Interviewer: The target is a bacterial transcriptional regulator of the HxlR family.

Target sequence: MEVIDPLCSGPKRFKELSREVSGITDKTLSRELKSMQLNKLIRREVHDTAPPTVEYTVTEHGKSLRKVLYELWSWGREHRREIIGK

Starting binder: MSEEEELEILDEEVEELIRELRKVMEKRGEFDPENPPKGGPNSIYYLIYLALKELKKYIKKYPSLLKRQKKVVDAVREFLERVKEAEEEEN

Here is the predicted structure of the unmutated complex.
Amino acid sequence: MEVIDPLCSGPKRFKELSREVSGITDKTLSRELKSMQLNKLIRREVHDTAPPTVEYTVTEHGKSLRKVLYELWSWGREHRREIIGK
Amino acid sequence: MSEEEELEILDEEVEELIRELRKVMEKRGEFDPENPPKGGPNSIYYLIYLALKELKKYIKKYPSLLKRQKKVVDAVREFLERVKEAEEEEN
Repeated sequence: MEVIDPLCSGPKRFKELSREVSGITDKTLSRELKSMQLNKLIRREVHDTAPPTVEYTVTEHGKSLRKVLYELWSWGREHRREIIGK
Repeated sequence: MSEEEELEILDEEVEELIRELRKVMEKRGEFDPENPPKGGPNSIYYLIYLALKELKKYIKKYPSLLKRQKKVVDAVREFLERVKEAEEEEN
């Protein structure tokens, strides 16, 4: 799911995502992109260029998931702070 | 409305979302809360399901987190609305 954040800033190609997601292998990235596409979290677009280019974009469904993950992460930080800071 | 009443309403909303997530996972196959899915869409829904169950444990214990907890609930509700839209498009 670390792939959603880069895509929220605009369409990305596979190599751009590979550079932007720290530590991800191409094999893992390819598997994650296919899974996300099947779940309608992202869209894979093939552009009629020479050579053809492929771009990935986040859907509105994918943006809503990112918001859930962000809010859960934010809650977890504040919850941990309440436990530890007491 | 009192803070206690707000916490109670929020607790009921979280329970409803947990039930809706369970229904979404059951539509895609058997749901077993003790045997987490290894991949696919249910792994995403299961992650959120577990997070909500954890949040529910602490809603009333940490009323200072009420605003943060409401944001989680709102985000999950929006996500589930999008899941329903996606299922309708498949038909």

All structures and binding effects here are computed predictions, not measurements.

The first round changes the binder's L to F at position 55 and Y to F at position 62. What is the expected effect on binding?

Designer: Essentially none is expected. Binder F55 lies against target W75, as the leucine does. Binder F62 keeps target H79 and E82 and adds I83, while binder Y58 and Q69 pick up W75. The extra contacts bring no clear gain, so the starting binder remains the reference.

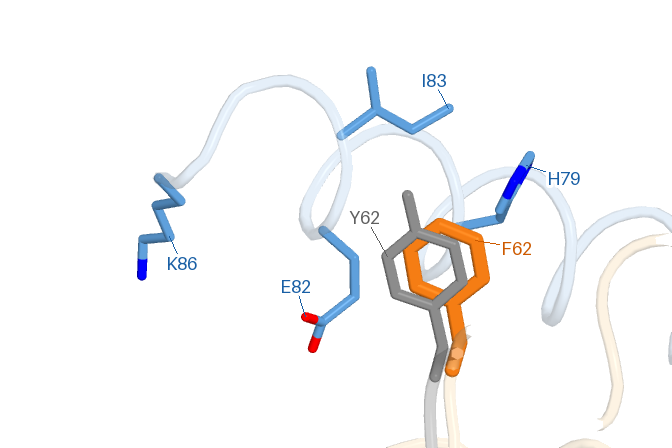
Y to F at binder position 62 near target H79, E82 and I83, with the old side chain gray, the new one orange and target residues blue. Throughout, dashed lines are the polar contacts of just the one model drawn; the text follows the consensus of the predictions, so the two can differ.

Interviewer: Can I order R to Q at position 68 without losing binding?

Designer: Yes, binding is predicted to hold steady. In the binder's third helix, R68 hydrogen-bonds to target S74 and leans on W75. The shorter, neutral glutamine rests on target E78 instead, so the arginine's contacts seem replaceable. The reference is unchanged.

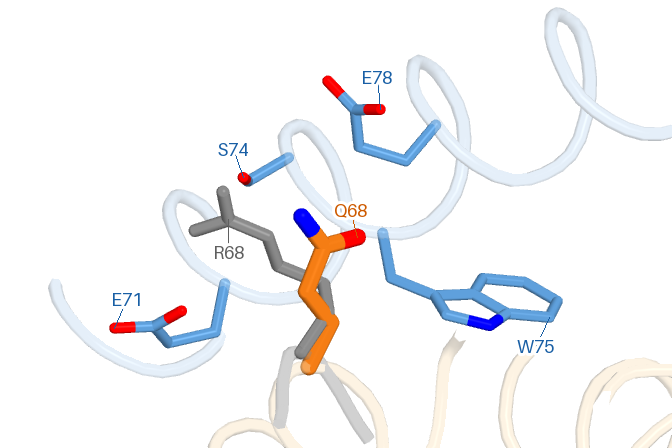
R to Q at binder position 68, with target E71, S74, W75 and E78.

Interviewer: Take F to Y at position 31, L to F at 55 and A to I at 86. Is the effect on affinity positive, negative or null?

Designer: Positive in the prediction, and this becomes the reference. Binder position 31 makes no lasting target contact, and F55 stays on target W75. Binder I86 trades alanine's backbone hydrogen bond to target K40 for packing against K40 and H61. Elsewhere, binder R28 gains a hydrogen bond to target N39, and binder R68 a salt bridge to target E78. The larger side chain at 86 may help, but no single mutation can take the credit.

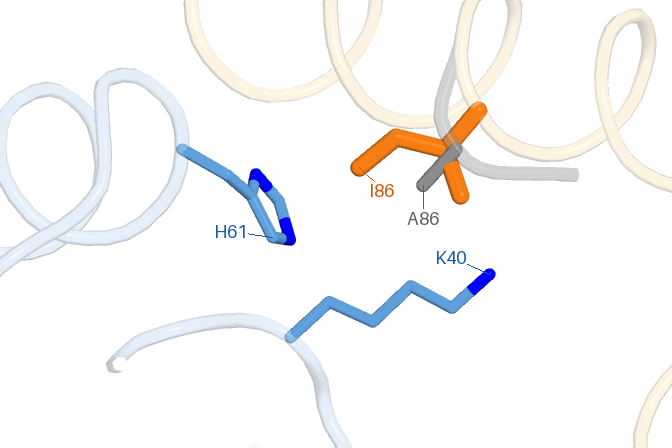
A to I at binder position 86, with target K40 and H61.

Interviewer: Is E to K at position 34 expected to enhance or reduce affinity?

Designer: Neither is expected. Both residues sit in a binder loop without consistently reaching the target, which probably explains why reversing the charge matters so little. We keep the reference.

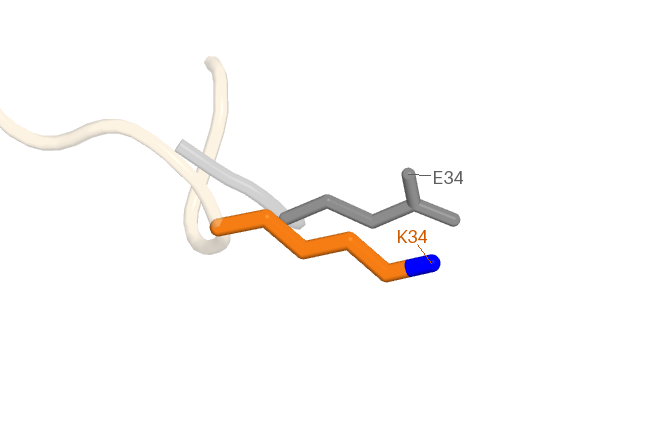
E to K at binder position 34, with the old binder overlaid on the new pose and no target residue close enough to draw.

Interviewer: What should Q to L at position 69 do to binding?

Designer: It is expected to diminish binding, so it is dropped. Binder Q69 both touches target W75 and hydrogen-bonds to it, whereas leucine can only touch it. Binder R68 also loses its salt bridge to target E78, and binder V72 its contact with target L72. A polar side chain may suit this spot better.

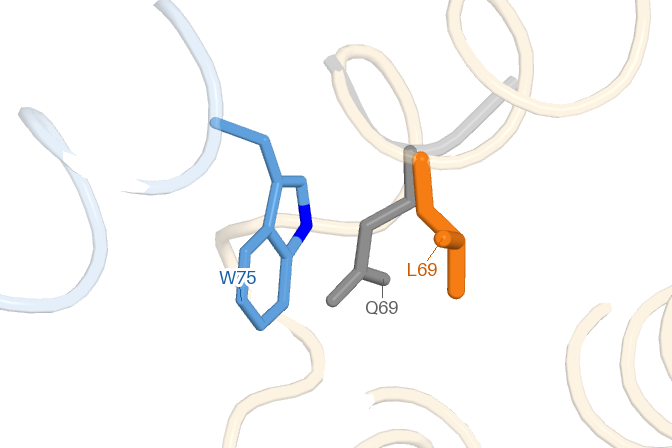
Q to L at binder position 69, beside target W75.

Interviewer: Could I safely order I to S at position 44 with V to R at 83?

Designer: Yes, modelled binding stays about level. In the binder's second helix, I44 covers target M1 and L65, and serine retains only L65. Binder R83 settles against target H61, which valine hardly reaches, and binder Y45 and the F79 backbone hydrogen-bond to that histidine. Gains may offset losses, and the reference stands.

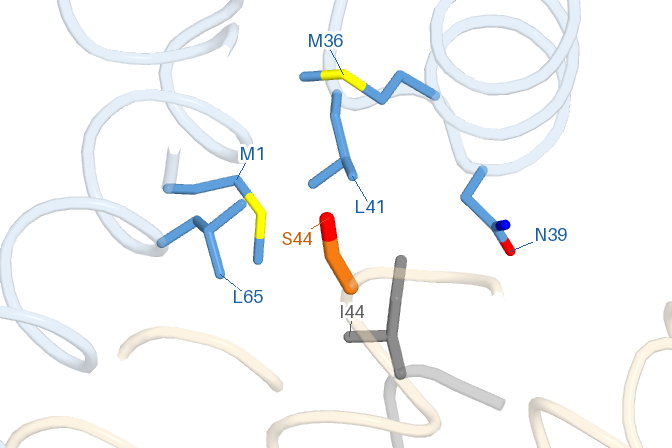
I to S at binder position 44, with target M1, N39 and L65.

Interviewer: Next come Y to F at position 58, F to N at 79 and R to S at 82. Positive, negative or null?

Designer: Strongly negative in the prediction, and all are discarded. In the reference, binder Y58 lies on target W75 and H79, binder F79 spans target H61, S64, L65 and V68, and binder R82 pairs with target E60. The mutant cannot be placed reliably, so its contacts are unknown. I suspect the small, polar asparagine cannot cover the ring's broad patch, but it is not tested alone.

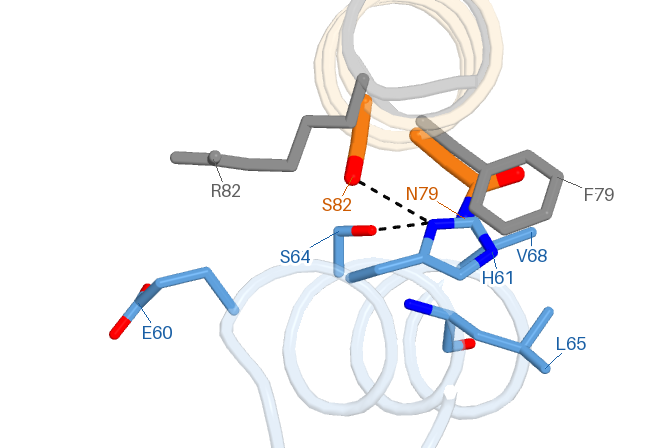
F to N at binder position 79 and R to S at 82, with target E60, H61, S64, L65 and V68.

Interviewer: Would Q to E at position 69 with F to L at 79 raise or lower affinity?

Designer: It is predicted to do neither, and the reference stays. Binder E69 loses the hydrogen bond and only grazes target W75. Binder L79 covers the same target residues as phenylalanine, suggesting that hydrophobic bulk matters there more than aromaticity. New hydrogen bonds from binder N42 to target N39 and binder Y45 to target H61 may compensate for the lost one.

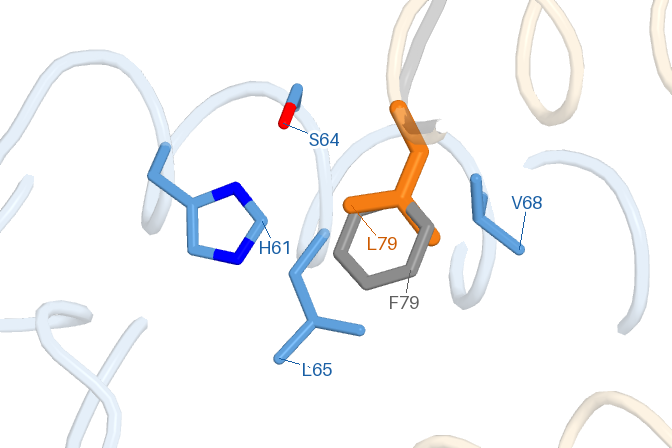
F to L at binder position 79, with target H61, S64, L65 and V68.

Interviewer: What do you expect from F to I at position 55, L to F at 65 and A to R at 75?

Designer: Much weaker predicted binding, so none is kept. Each retains its target partners: W75 for binder I55; E78, H79 and E82 for binder F65; K67, V68 and E71 for binder R75. However, binder P41, Y58 and Y62 lose contact with target S35, W75 and H79, respectively. The bulkier residues at 65 and 75 may push the surfaces apart, though the contacts identify no culprit.

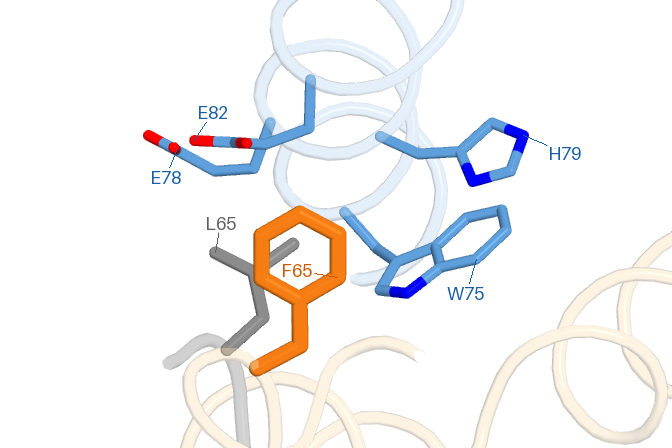
L to F at binder position 65, with target W75, E78, H79 and E82.

Interviewer: Can I order I to D at position 44, A to V at 75 and E to L at 90 without risking binding?

Designer: No, the prediction is that binding drops, and we leave these behind. Binder D44 loses target M1 and puts a charge beside the nonpolar target L65. Binder V75 keeps alanine's partners, while binder L90 cannot form glutamate's salt bridge to target K40. Either change of charge could cost more than binder P41 and I48 recover through new packing.

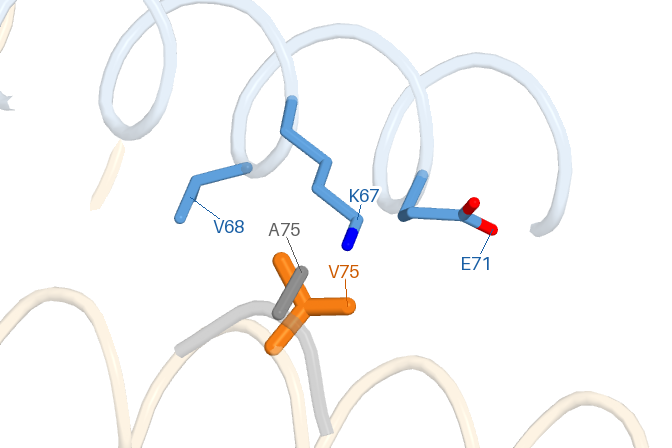
A to V at binder position 75, with target K67, V68 and E71.

Interviewer: Which way does V to Q at position 83 move affinity, if at all?

Designer: The predicted effect is positive, making this the new reference. Binder V83 only brushes target H61, while glutamine lies against it and hydrogen-bonds to it. Its extra reach and amide group probably explain the gain, which comes despite binder R68 losing its salt bridge to target E78.

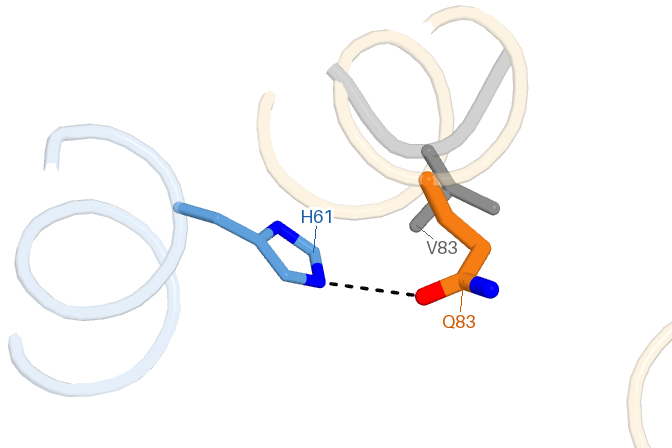
V to Q at binder position 83, beside target H61.

Interviewer: Are P to I at position 41, I to V at 44 and Y to L at 58 enhancing or reducing?

Designer: Neither, by the prediction, so the reference holds. Binder loop position 41 shifts from target E32 and S35 to M1, N39 and L41. Binder V44 retains target M1 and L65, and binder L58 retains target W75 and H79. These hydrophobic replacements seem to do much the same job.

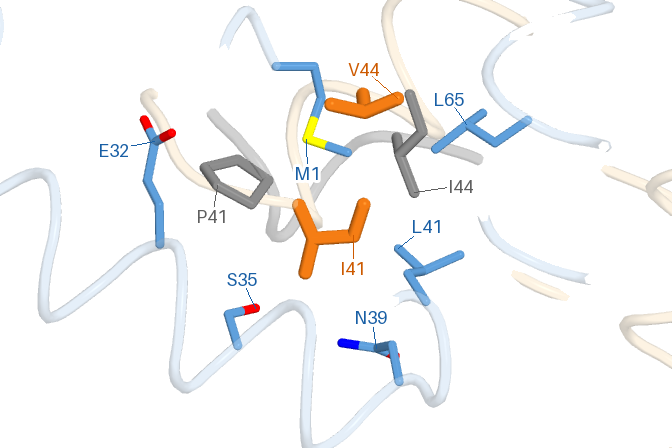
P to I at binder position 41 and I to V at 44, with target M1, E32, S35, N39, L41 and L65.

Interviewer: How should binding respond to I to K at position 44, Y to L at 58 and Q to A at 69?

Designer: It is expected to weaken, and the set is rejected. Binder K44 leaves target M1 and L65 for a salt bridge with target E32. Binder L58 loses target H79, and binder A69, like the glutamine in this reference, scarcely meets target W75. Binder R68 shifts from target E71, S74 and W75 to E78. The new salt bridge apparently cannot repay those losses.

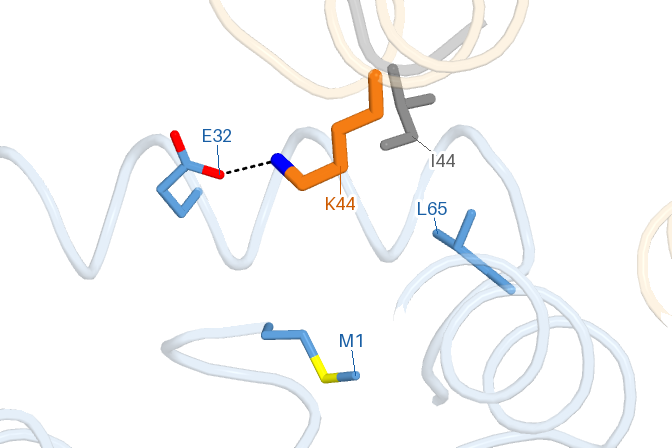
I to K at binder position 44, with target M1, E32 and L65.

Interviewer: Is Y to F at position 62 safe to order on its own?

Designer: Yes, predicted binding holds, though the reference keeps tyrosine. Either ring in this binder loop rests on target H79 and E82, and phenylalanine also reaches target I83. The hydroxyl appears dispensable.

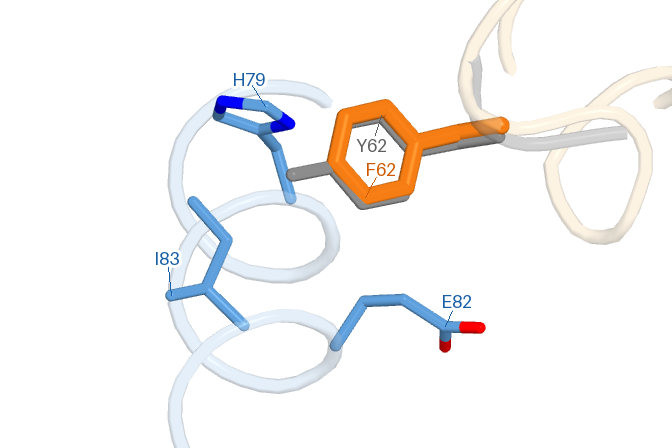
Y to F at binder position 62, with target H79, E82 and I83.

Interviewer: Is V to T at position 72 positive, negative or null?

Designer: Negative, as computed, so valine stays. Binder V72 nestles among target E71, L72 and W75. Threonine is similar in size but replaces a methyl with a hydroxyl. It keeps target L72 and hydrogen-bonds to the target E71 backbone, but loses W75, and binder R68 loses its hydrogen bond to target S74. The site seems to prefer nonpolar packing.

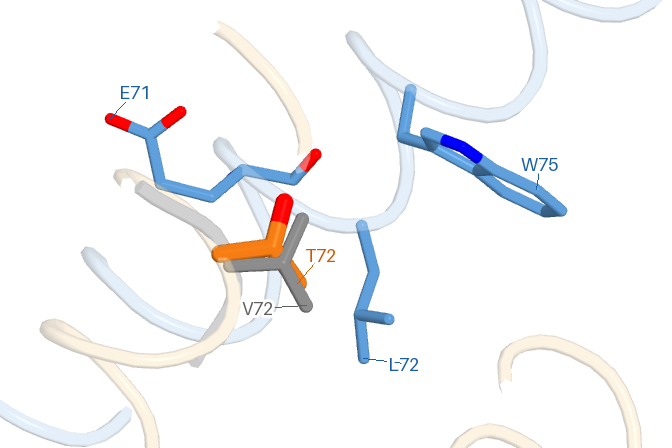
V to T at binder position 72, with target E71, L72 and W75.

Interviewer: And is V to A at position 72 expected to enhance or reduce affinity?

Designer: To reduce it, in the prediction, so again valine stays. Alanine touches only target E71, falling short of L72 and W75. Taken with threonine, this suggests that the position needs both valine's size and its hydrophobicity.

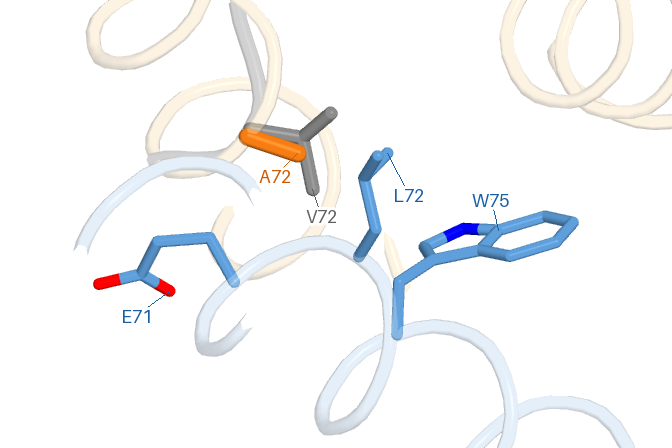
V to A at binder position 72, with target E71, L72 and W75.

Interviewer: What is expected from R to T at position 82 with Q to V at 83?

Designer: No real change in predicted binding, and no new reference. Binder R82 lies along target E60 and H61, whereas threonine hydrogen-bonds to target H61 and S64. Binder V83 gives up glutamine's hydrogen bond to H61, and binder R28 loses its own to target N39. A gain at 82 may be cancelling a loss at 83.

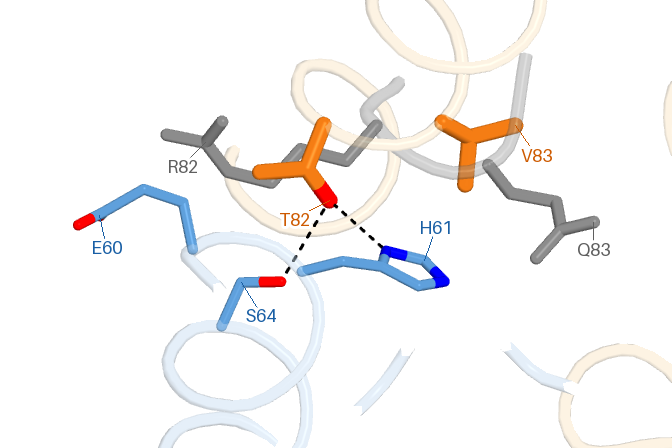
R to T at binder position 82 and Q to V at 83, with target E60, H61 and S64.

Interviewer: Can I order L to K at position 47 with R to T at 82 and keep binding?

Designer: Yes, binding is predicted to improve, and this becomes the reference. Neither residue at binder position 47 has a stable target contact. Binder T82 again hydrogen-bonds to target H61 and S64, this time with Q83 still in place. Binder Y45 also bonds to H61, and binder E78 forms a salt bridge with target K67. That polar network is a plausible cause, although an indirect effect of K47 remains possible.

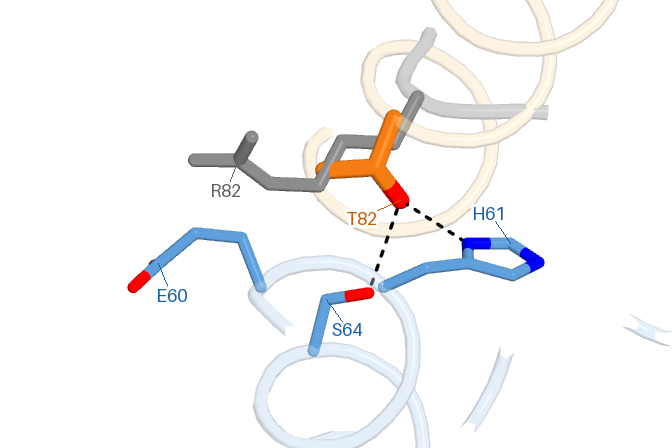
R to T at binder position 82, with target E60, H61 and S64.

Interviewer: On this reference, is Y to F at position 62 positive, negative or null?

Designer: Null in the prediction, so tyrosine remains. Phenylalanine again keeps target H79 and E82 and adds I83, suggesting that either ring serves equally well.

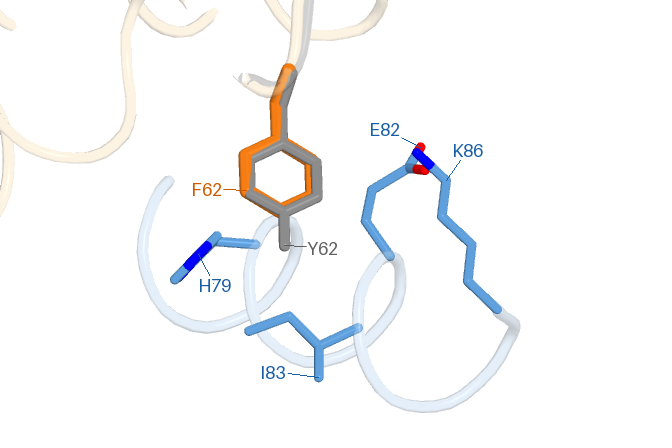
Y to F at binder position 62, with target H79, E82, I83 and K86.

Interviewer: Which design is best overall?

Designer: The current reference, which has a confidently modelled interface and is predicted to bind far better than the starting binder. It carries F to Y at position 31, L to K at 47, L to F at 55, R to T at 82, V to Q at 83 and A to I at 86.

Final binder: MSEEEELEILDEEVEELIRELRKVMEKRGEYDPENPPKGGPNSIYYKIYLALKEFKKYIKKYPSLLKRQKKVVDAVREFLETQKEIEEEEN

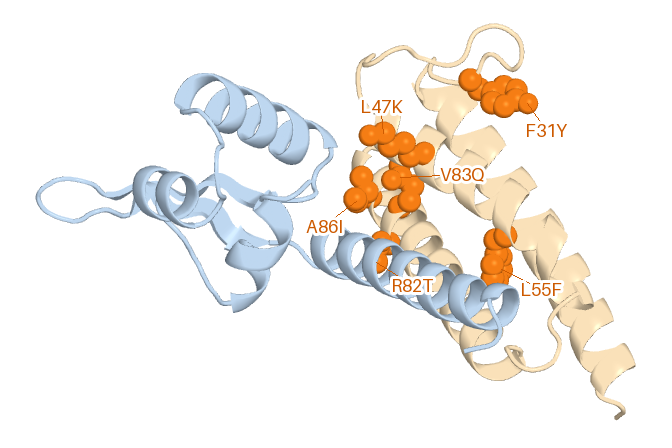
The final complex, with the target pale blue, the binder pale orange and side chains that differ from the start as orange spheres.

Interviewer: What does this target want from a binder?

Designer: The predictions favor hydrophobic coverage of target L65, V68, L72 and W75, supplied by the binder's second and third helices. That means valine at binder position 72, phenylalanine or leucine at 79, and nonpolar contacts from I48, A51, F55 and Y58. Either tyrosine or phenylalanine suits binder position 62.

Around that core, they favor polar partners, especially for target H61. Binder Q83 has the clearest support, joined by T82 and Y45. Binder Q69 hydrogen-bonds to target W75, while binder I86 and E90 meet target K40 through packing and a salt bridge.

They disfavor alanine or threonine at binder position 72 and leucine at 69. On weaker evidence, from combined mutations, they also argue against a charge at 44, a small polar residue at 79, and extra bulk at 65 or 75.